# Nanobody swaps against a lipocalin-like domain-containing protein

The target was a lipocalin-like domain-containing protein from a Bacteroidales bacterium.

Target sequence: MNPFTKLIFLCSILAIMASSCDDEPIETDPAKAILGKWILIEMRGMGTIKIKPNGSYIEYLKDGIMRRYDALDKEMKYTIYYFADSTLNVRIAYFEEDGTELWQKYLFKFSDKNSILTTDMSPWADAMFDVFVEKRIE

Starting nanobody, numbered sequentially along the chain: QVQLVETGGGLVQPGGSLRLSCTASGFTLSNNIVTWYRQAPGKQRELVAVIVTGLGITNYTDSVRGRFTISRDNTKNMVYLQMNSLKPEDTAVYYCNVQSLGSWGQGTQVTVSS

Predicted complex (target, then binder):
């Protein structure tokens, strides 16, 4: 094994070892980065609404399950989500009579070390509020 | 078949009250953003109130804050706008909008006149 091949091999091992170091890497897989509890802090569209915390939250669970806790009514509601083609997709309705589903599609961006999630449904919806800002709390 | 229906409009004297209802058939309002808007003739539509039904978050435009209350009844799949202390400047057609449908109903007329 010549020295040049040995150096390339060691660099490959070092790259693998660096990924296992206890340095705070930023998760790049959106399906992992989204997991946890978030609060809605802002809606944009026809004006900007800043939202003060009220105990309500949005939680993205593994296996494509999400839920919302409504602190006013003290109710938890579940639905499903998935990522595809650089979009976040959330099921908003299911019609049992014929099995029809309605899905809302969002562009998404993680920022601030994955502590801020911004979603934007404007390419697919003509809505009064189409951009939402969520802040991680867990 | 998803349908949005606004009801509860009418003619009322200044200082009176009305309760508007927004009902969705074939679609649940409990995981949505529901917005009341109003439009008077010759004016741009104006946000009145919003409820984020899955999170219990409400907000209002300044001109109605303290007089109007948006609320929901998940057992009846309805969102309400309680309008108290009505003024002539509240005269408009009121629309509910369900964010995920991206559509508007026909509206309900509110007229405040002595």

All structures and binding changes came from a model's predictions of each variant's interface, not from measurements.

## Round 1: isoleucine 57 to arginine, glutamine 99 to aspartate

The pair ranked far below the starting design, which remained the current lead. Ile57 had rested on the target's Ile51, and Gln99 on its Met121, Ala127 and Phe129. Charges may have suited these nonpolar surfaces poorly, but the variant could not be placed reliably.

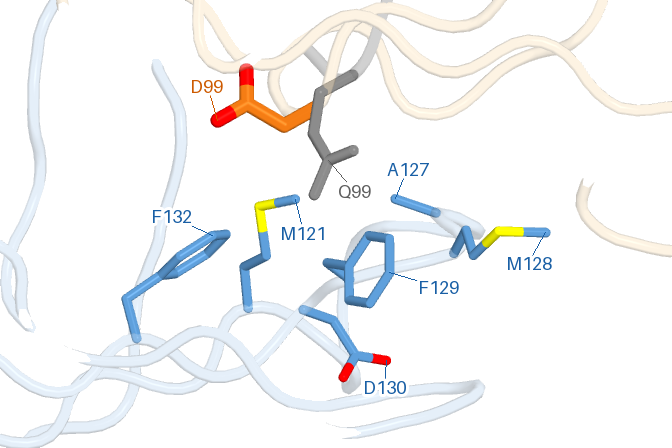
Glutamine 99 (gray) to aspartate (orange), with target residues including Met121, Ala127 and Phe129 in blue. In every panel, a dashed line is a polar contact in that particular model; the description keeps to bonds found in a majority of the models.

## Round 2: glycine 26 to phenylalanine, phenylalanine 27 to lysine, leucine 55 to isoleucine, isoleucine 57 to histidine

Computed binding went down sharply. In the current lead, Leu55 nestled among the target's Leu40, Ser56, Tyr57, Ile58 and Arg68, while Phe27 met its Ala93. No dependable complex emerged to show which swap did the harm.

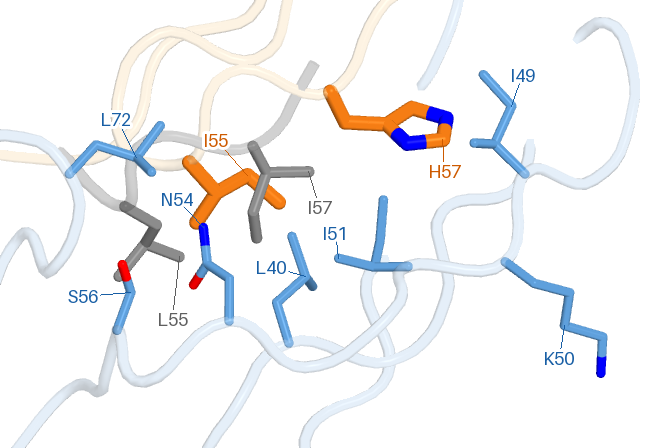
Leucine 55 to isoleucine and isoleucine 57 to histidine, near target Leu40, Ile51 and Ser56.

## Round 3: isoleucine 33 to leucine

This CDR1 swap left the ranking about level and was not kept. Leucine retained target Phe132 and added Met43 and Phe129, but the binder's Gln99 lost its hold on Ala127 and Phe129, possibly cancelling the gain.

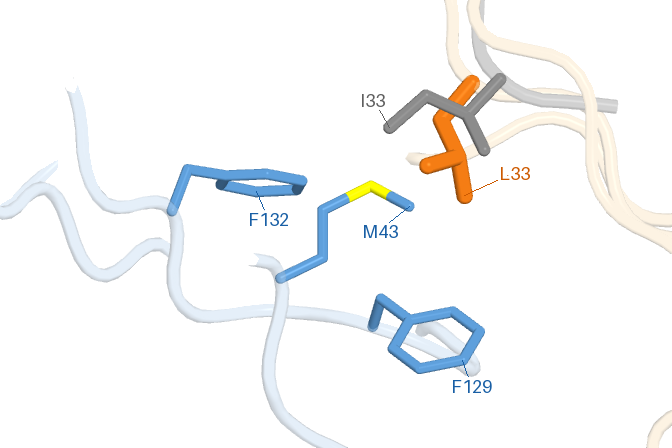
Isoleucine 33 to leucine, with target Met43, Phe129 and Phe132.

## Round 4: glutamine 99 to asparagine

The variant ranked higher and became the current lead. The shorter CDR3 amide gave up glutamine's packing but hydrogen-bonded to the target backbone at Met128 as well as Phe129, while the binder's Asn97 settled against Met128. Asparagine may have fitted this loop more closely.

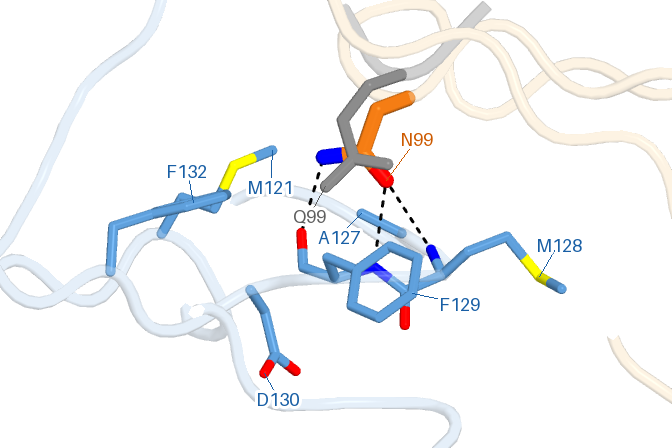
Glutamine 99 to asparagine, beside target Met128 and Phe129.

## Round 5: glycine 54 to glutamate, glycine 56 to asparagine, isoleucine 57 to leucine, asparagine 99 to aspartate

These swaps gave a poorer predicted binder. Glu54 formed a salt bridge with target Arg68, and Asp99 kept both backbone bonds. However, the binder's Leu55 lost contact with the target's Leu40 and Asn54, and Asp99 placed a potentially costly charge against its Ala127 and Met128.

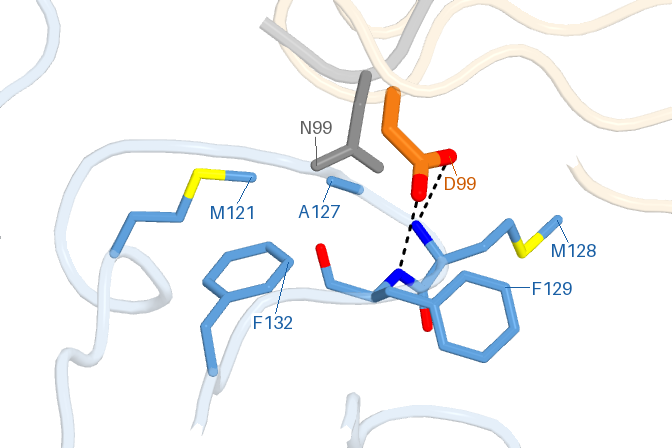
Asparagine 99 to aspartate, with target Ala127, Met128 and Phe129.

## Round 6: serine 30 to aspartate, asparagine 59 to tyrosine

Together these were predicted to boost binding, and both entered the current lead. In CDR1, Asp30 formed a salt bridge with target Lys77, where serine had lacked a steady partner. In CDR2, Tyr59 still lay on target Ile49, perhaps offering it a broader nonpolar face. Either could have supplied the gain.

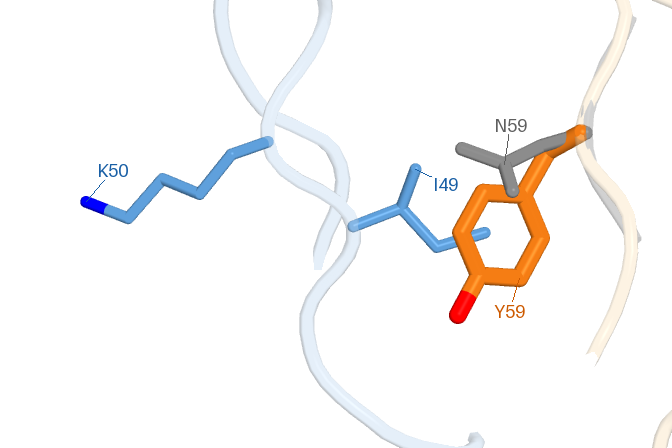
Asparagine 59 to tyrosine, beside target Ile49 and Lys50.

## Round 7: glycine 54 to serine, glycine 56 to threonine

Computed binding hardly moved, and the current lead stood. Ser54 leaned on target Arg68, while Thr56 added a hydrogen bond to target Asp70 and contact with Leu72. Losses elsewhere, including binder Leu55 against target Leu40, may have offset these additions.

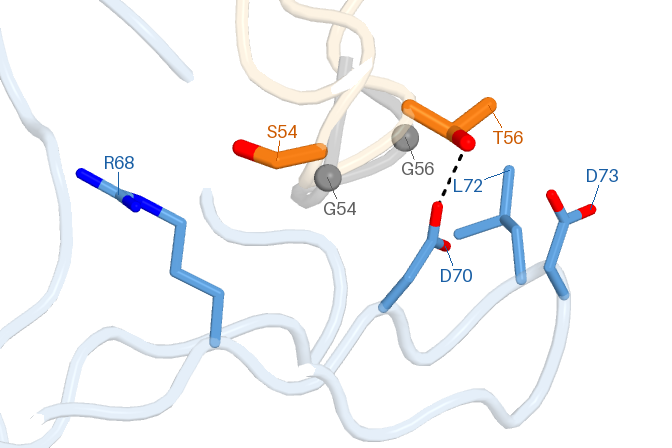
Glycine 54 to serine and glycine 56 to threonine, with target Arg68, Asp70 and Leu72.

## Round 8: valine 50 to alanine, tyrosine 59 to arginine

This CDR2 pair was computed to be strongly unfavorable. Val50 had contacted the target's Phe129, and Tyr59 its Ile49. Shrinking one and charging the other plausibly weakened hydrophobic packing, though no trustworthy structure resulted.

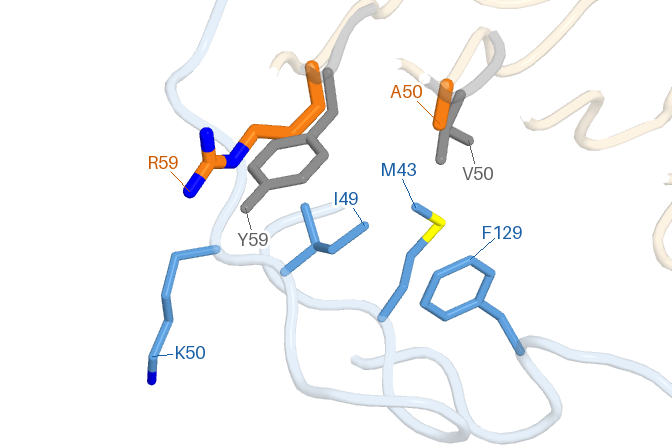
Valine 50 to alanine and tyrosine 59 to arginine, near target Ile49 and Phe129.

## Round 9: phenylalanine 27 to leucine, asparagine 97 to leucine, asparagine 99 to methionine, glycine 102 to threonine

The design ranked much lower. Met99 reached target Met121 but forfeited the backbone bonds to Met128 and Phe129. Binder residue 97 and Trp104 also lost Met128, suggesting a looser grip on that target loop.

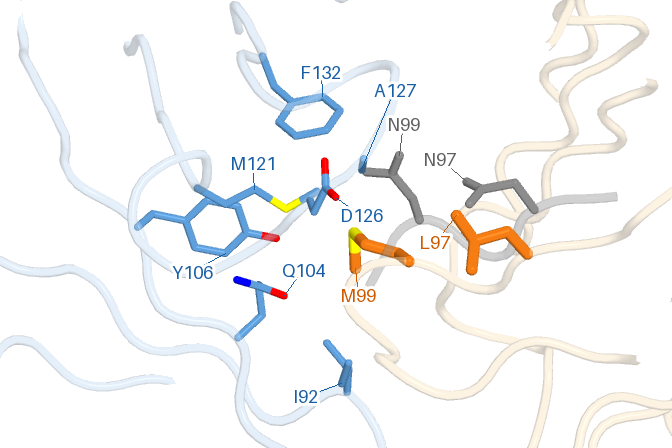
Asparagine 97 to leucine and asparagine 99 to methionine, with target Met121 and Asp126.

## Round 10: glycine 26 to tyrosine, phenylalanine 27 to isoleucine, asparagine 31 to leucine, leucine 55 to asparagine

Predicted binding fell steeply. Tyr26 gained target Phe95, but Ile27 only grazed the patch phenylalanine had covered. Of leucine's packing partners on the target, Asn55 kept just Ser56, and neighboring binder Gly56 lost its backbone hydrogen bonds.

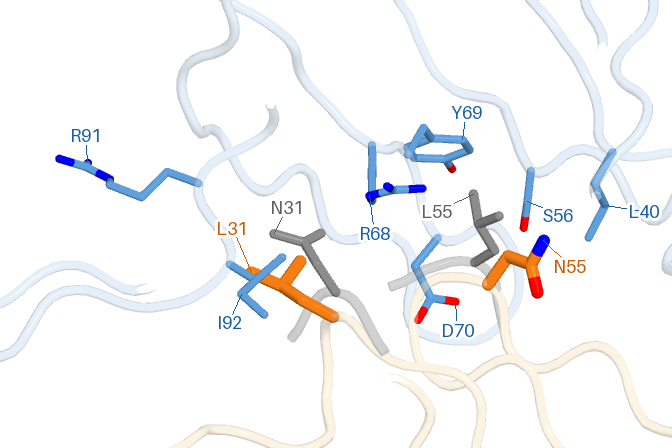
Asparagine 31 to leucine and leucine 55 to asparagine, near target Leu40, Ser56 and Arg68.

## Round 11: isoleucine 57 to glutamine, asparagine 99 to isoleucine

The result was a far poorer predicted binder. Ile99 touched the target's Met121, Ala127, Phe129 and Phe132 but made none of asparagine's backbone bonds, which packing perhaps could not replace. Gln57 also brought a polar group to target Ile51, so the cause stayed uncertain.

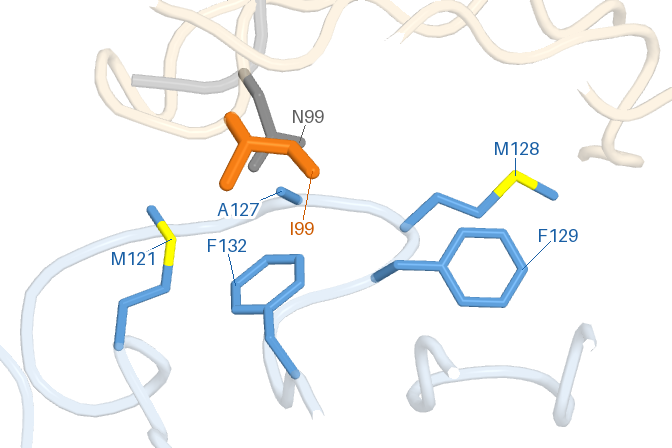
Asparagine 99 to isoleucine, among target Met121, Ala127, Phe129 and Phe132.

## Round 12: phenylalanine 27 to isoleucine, leucine 55 to asparagine

These swaps were predicted to diminish binding greatly. Ile27 traded target Phe95 for Ile92. Asn55 shed leucine's hydrophobic contacts, and binder Gly56 again lost its bonds to the target's Asn54 and Asp70.

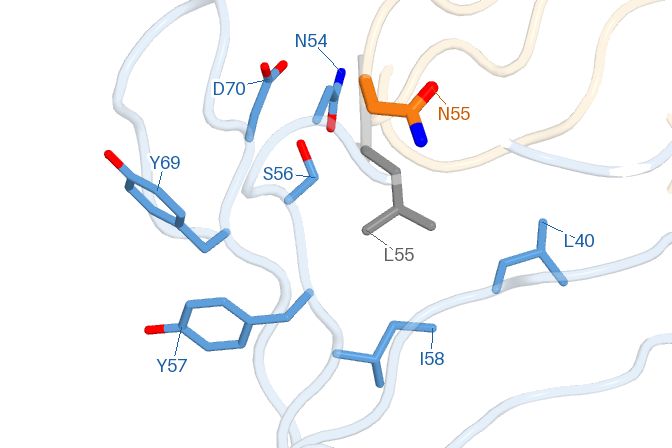
Leucine 55 to asparagine, with target Asn54, Tyr57 and Ile58.

## Round 13: glycine 26 to isoleucine, leucine 55 to asparagine

The variant ranked far below the current lead. Ile26 gained target Phe95, yet binder positions 55 and 56 suffered much the same losses as before. With the binder's Phe27 intact this time, removing Leu55 looked like the common cause.

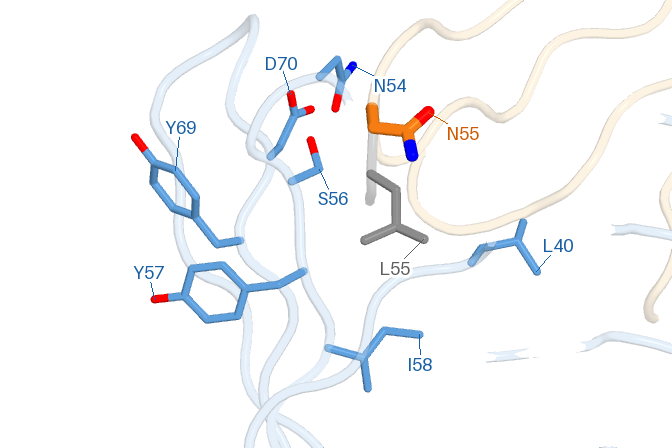
Leucine 55 to asparagine, near target Leu40, Ser56 and Asp70.

## Round 14: aspartate 30 to serine, isoleucine 57 to leucine, tyrosine 59 to asparagine, asparagine 99 to aspartate

Computed binding dropped by a wide margin. Undoing round 6 removed the salt bridge to target Lys77 and the ring against Ile49. As in round 5, Leu57 and Asp99 made contacts of their own, but binder Leu55 lost target Leu40.

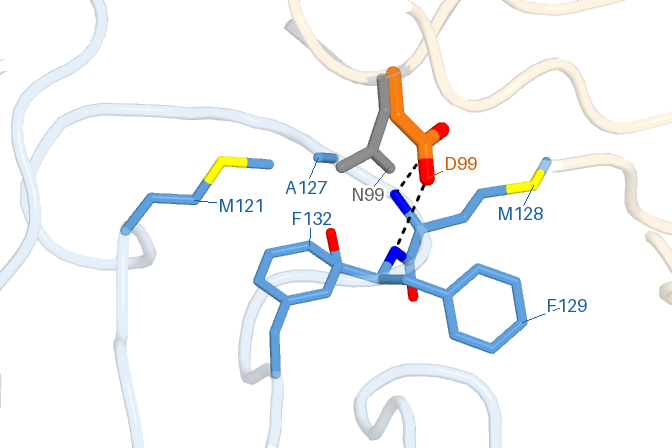
Asparagine 99 to aspartate, beside target Ala127, Met128 and Phe129.

## Round 15: phenylalanine 27 to valine, isoleucine 57 to threonine

The combination ranked lower. Val27 was apparently too short to reach the target's Ala93 and Phe95, and the more polar Thr57 kept target Ile51 but exchanged Leu40 for Asn54.

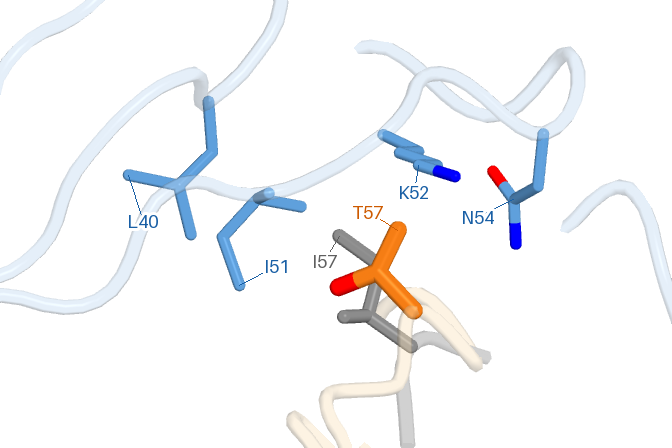
Isoleucine 57 to threonine, with target Leu40, Ile51 and Asn54.

## Round 16: glycine 26 to tryptophan, threonine 35 to tryptophan, glycine 54 to serine, glycine 56 to threonine

Computed binding went up, and all four swaps joined the current lead. Where Thr35 had touched target Met128, Trp35 spanned the hydrophobic Met43, Ile49 and Phe129. Trp26 only brushed target Phe95, while Ser54 and Thr56 repeated their contacts from the neutral round 7. Trp35 was therefore a plausible contributor, although no variant isolated it.

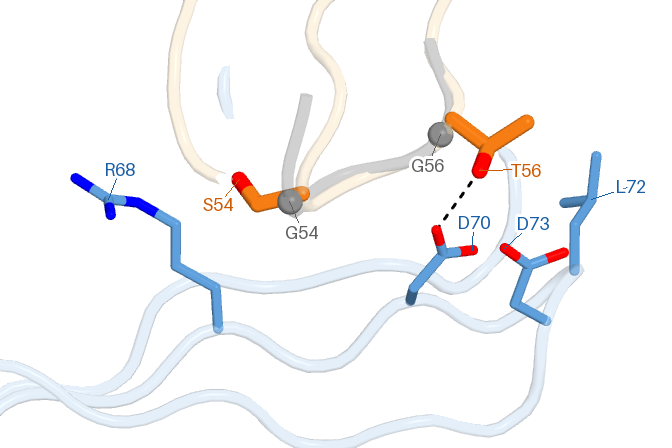
Glycine 54 to serine and glycine 56 to threonine, beside target Arg68, Asp70 and Leu72.

## Round 17: asparagine 32 to glutamate

Predicted binding was essentially unchanged, and the swap was dropped. Both side chains merely skimmed target Ile92, consistent with a peripheral CDR1 position.

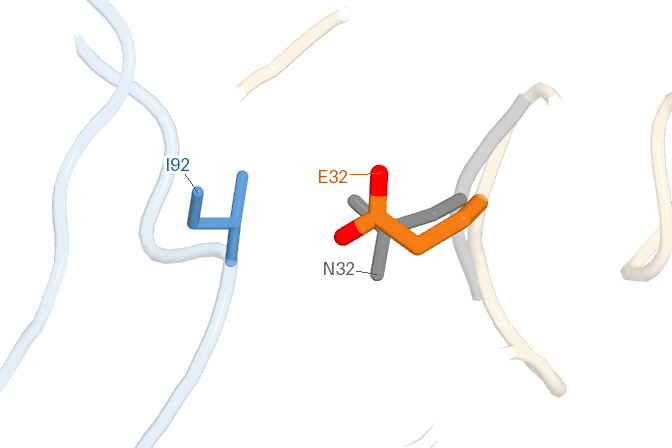
Asparagine 32 to glutamate, next to target Ile92.

## The final design and the target's preferences

The round 16 design, which also carried the swaps from rounds 4 and 6, was the best predicted binder and ranked far above the start.

Final sequence: QVQLVETGGGLVQPGGSLRLSCTASWFTLDNNIVWWYRQAPGKQRELVAVIVTSLTITYYTDSVRGRFTISRDNTKNMVYLQMNSLKPEDTAVYYCNVNSLGSWGQGTQVTVSS

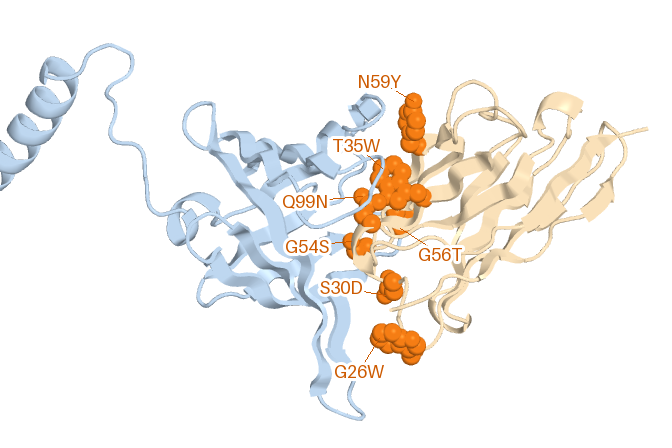
The final complex, with the target pale blue, the binder pale orange and side chains changed from the start as orange spheres.

The predictions favored a largely hydrophobic binding face: Leu55 against the target's Ile58 and Arg68, Ile57 on its Ile51, and Phe27 by its Ala93. The binder's Trp35, Val50 and Tyr59 covered the target's Met43, Ile49 and Phe129 patch, while framework Tyr37, Arg45 and Trp104 met its Met128. Among polar groups, they favored a short, neutral amide at binder position 99 for the target backbone at Phe129, and possibly an acid at 30 facing its Lys77.

Designs ranked lower with asparagine at binder position 55, charged or polar residues at 57, nonaromatic residues at 27, acidic or hydrophobic residues at 99, or Ala50 paired with Arg59. Each appeared only alongside other swaps, so the case for avoiding any one remained an inference.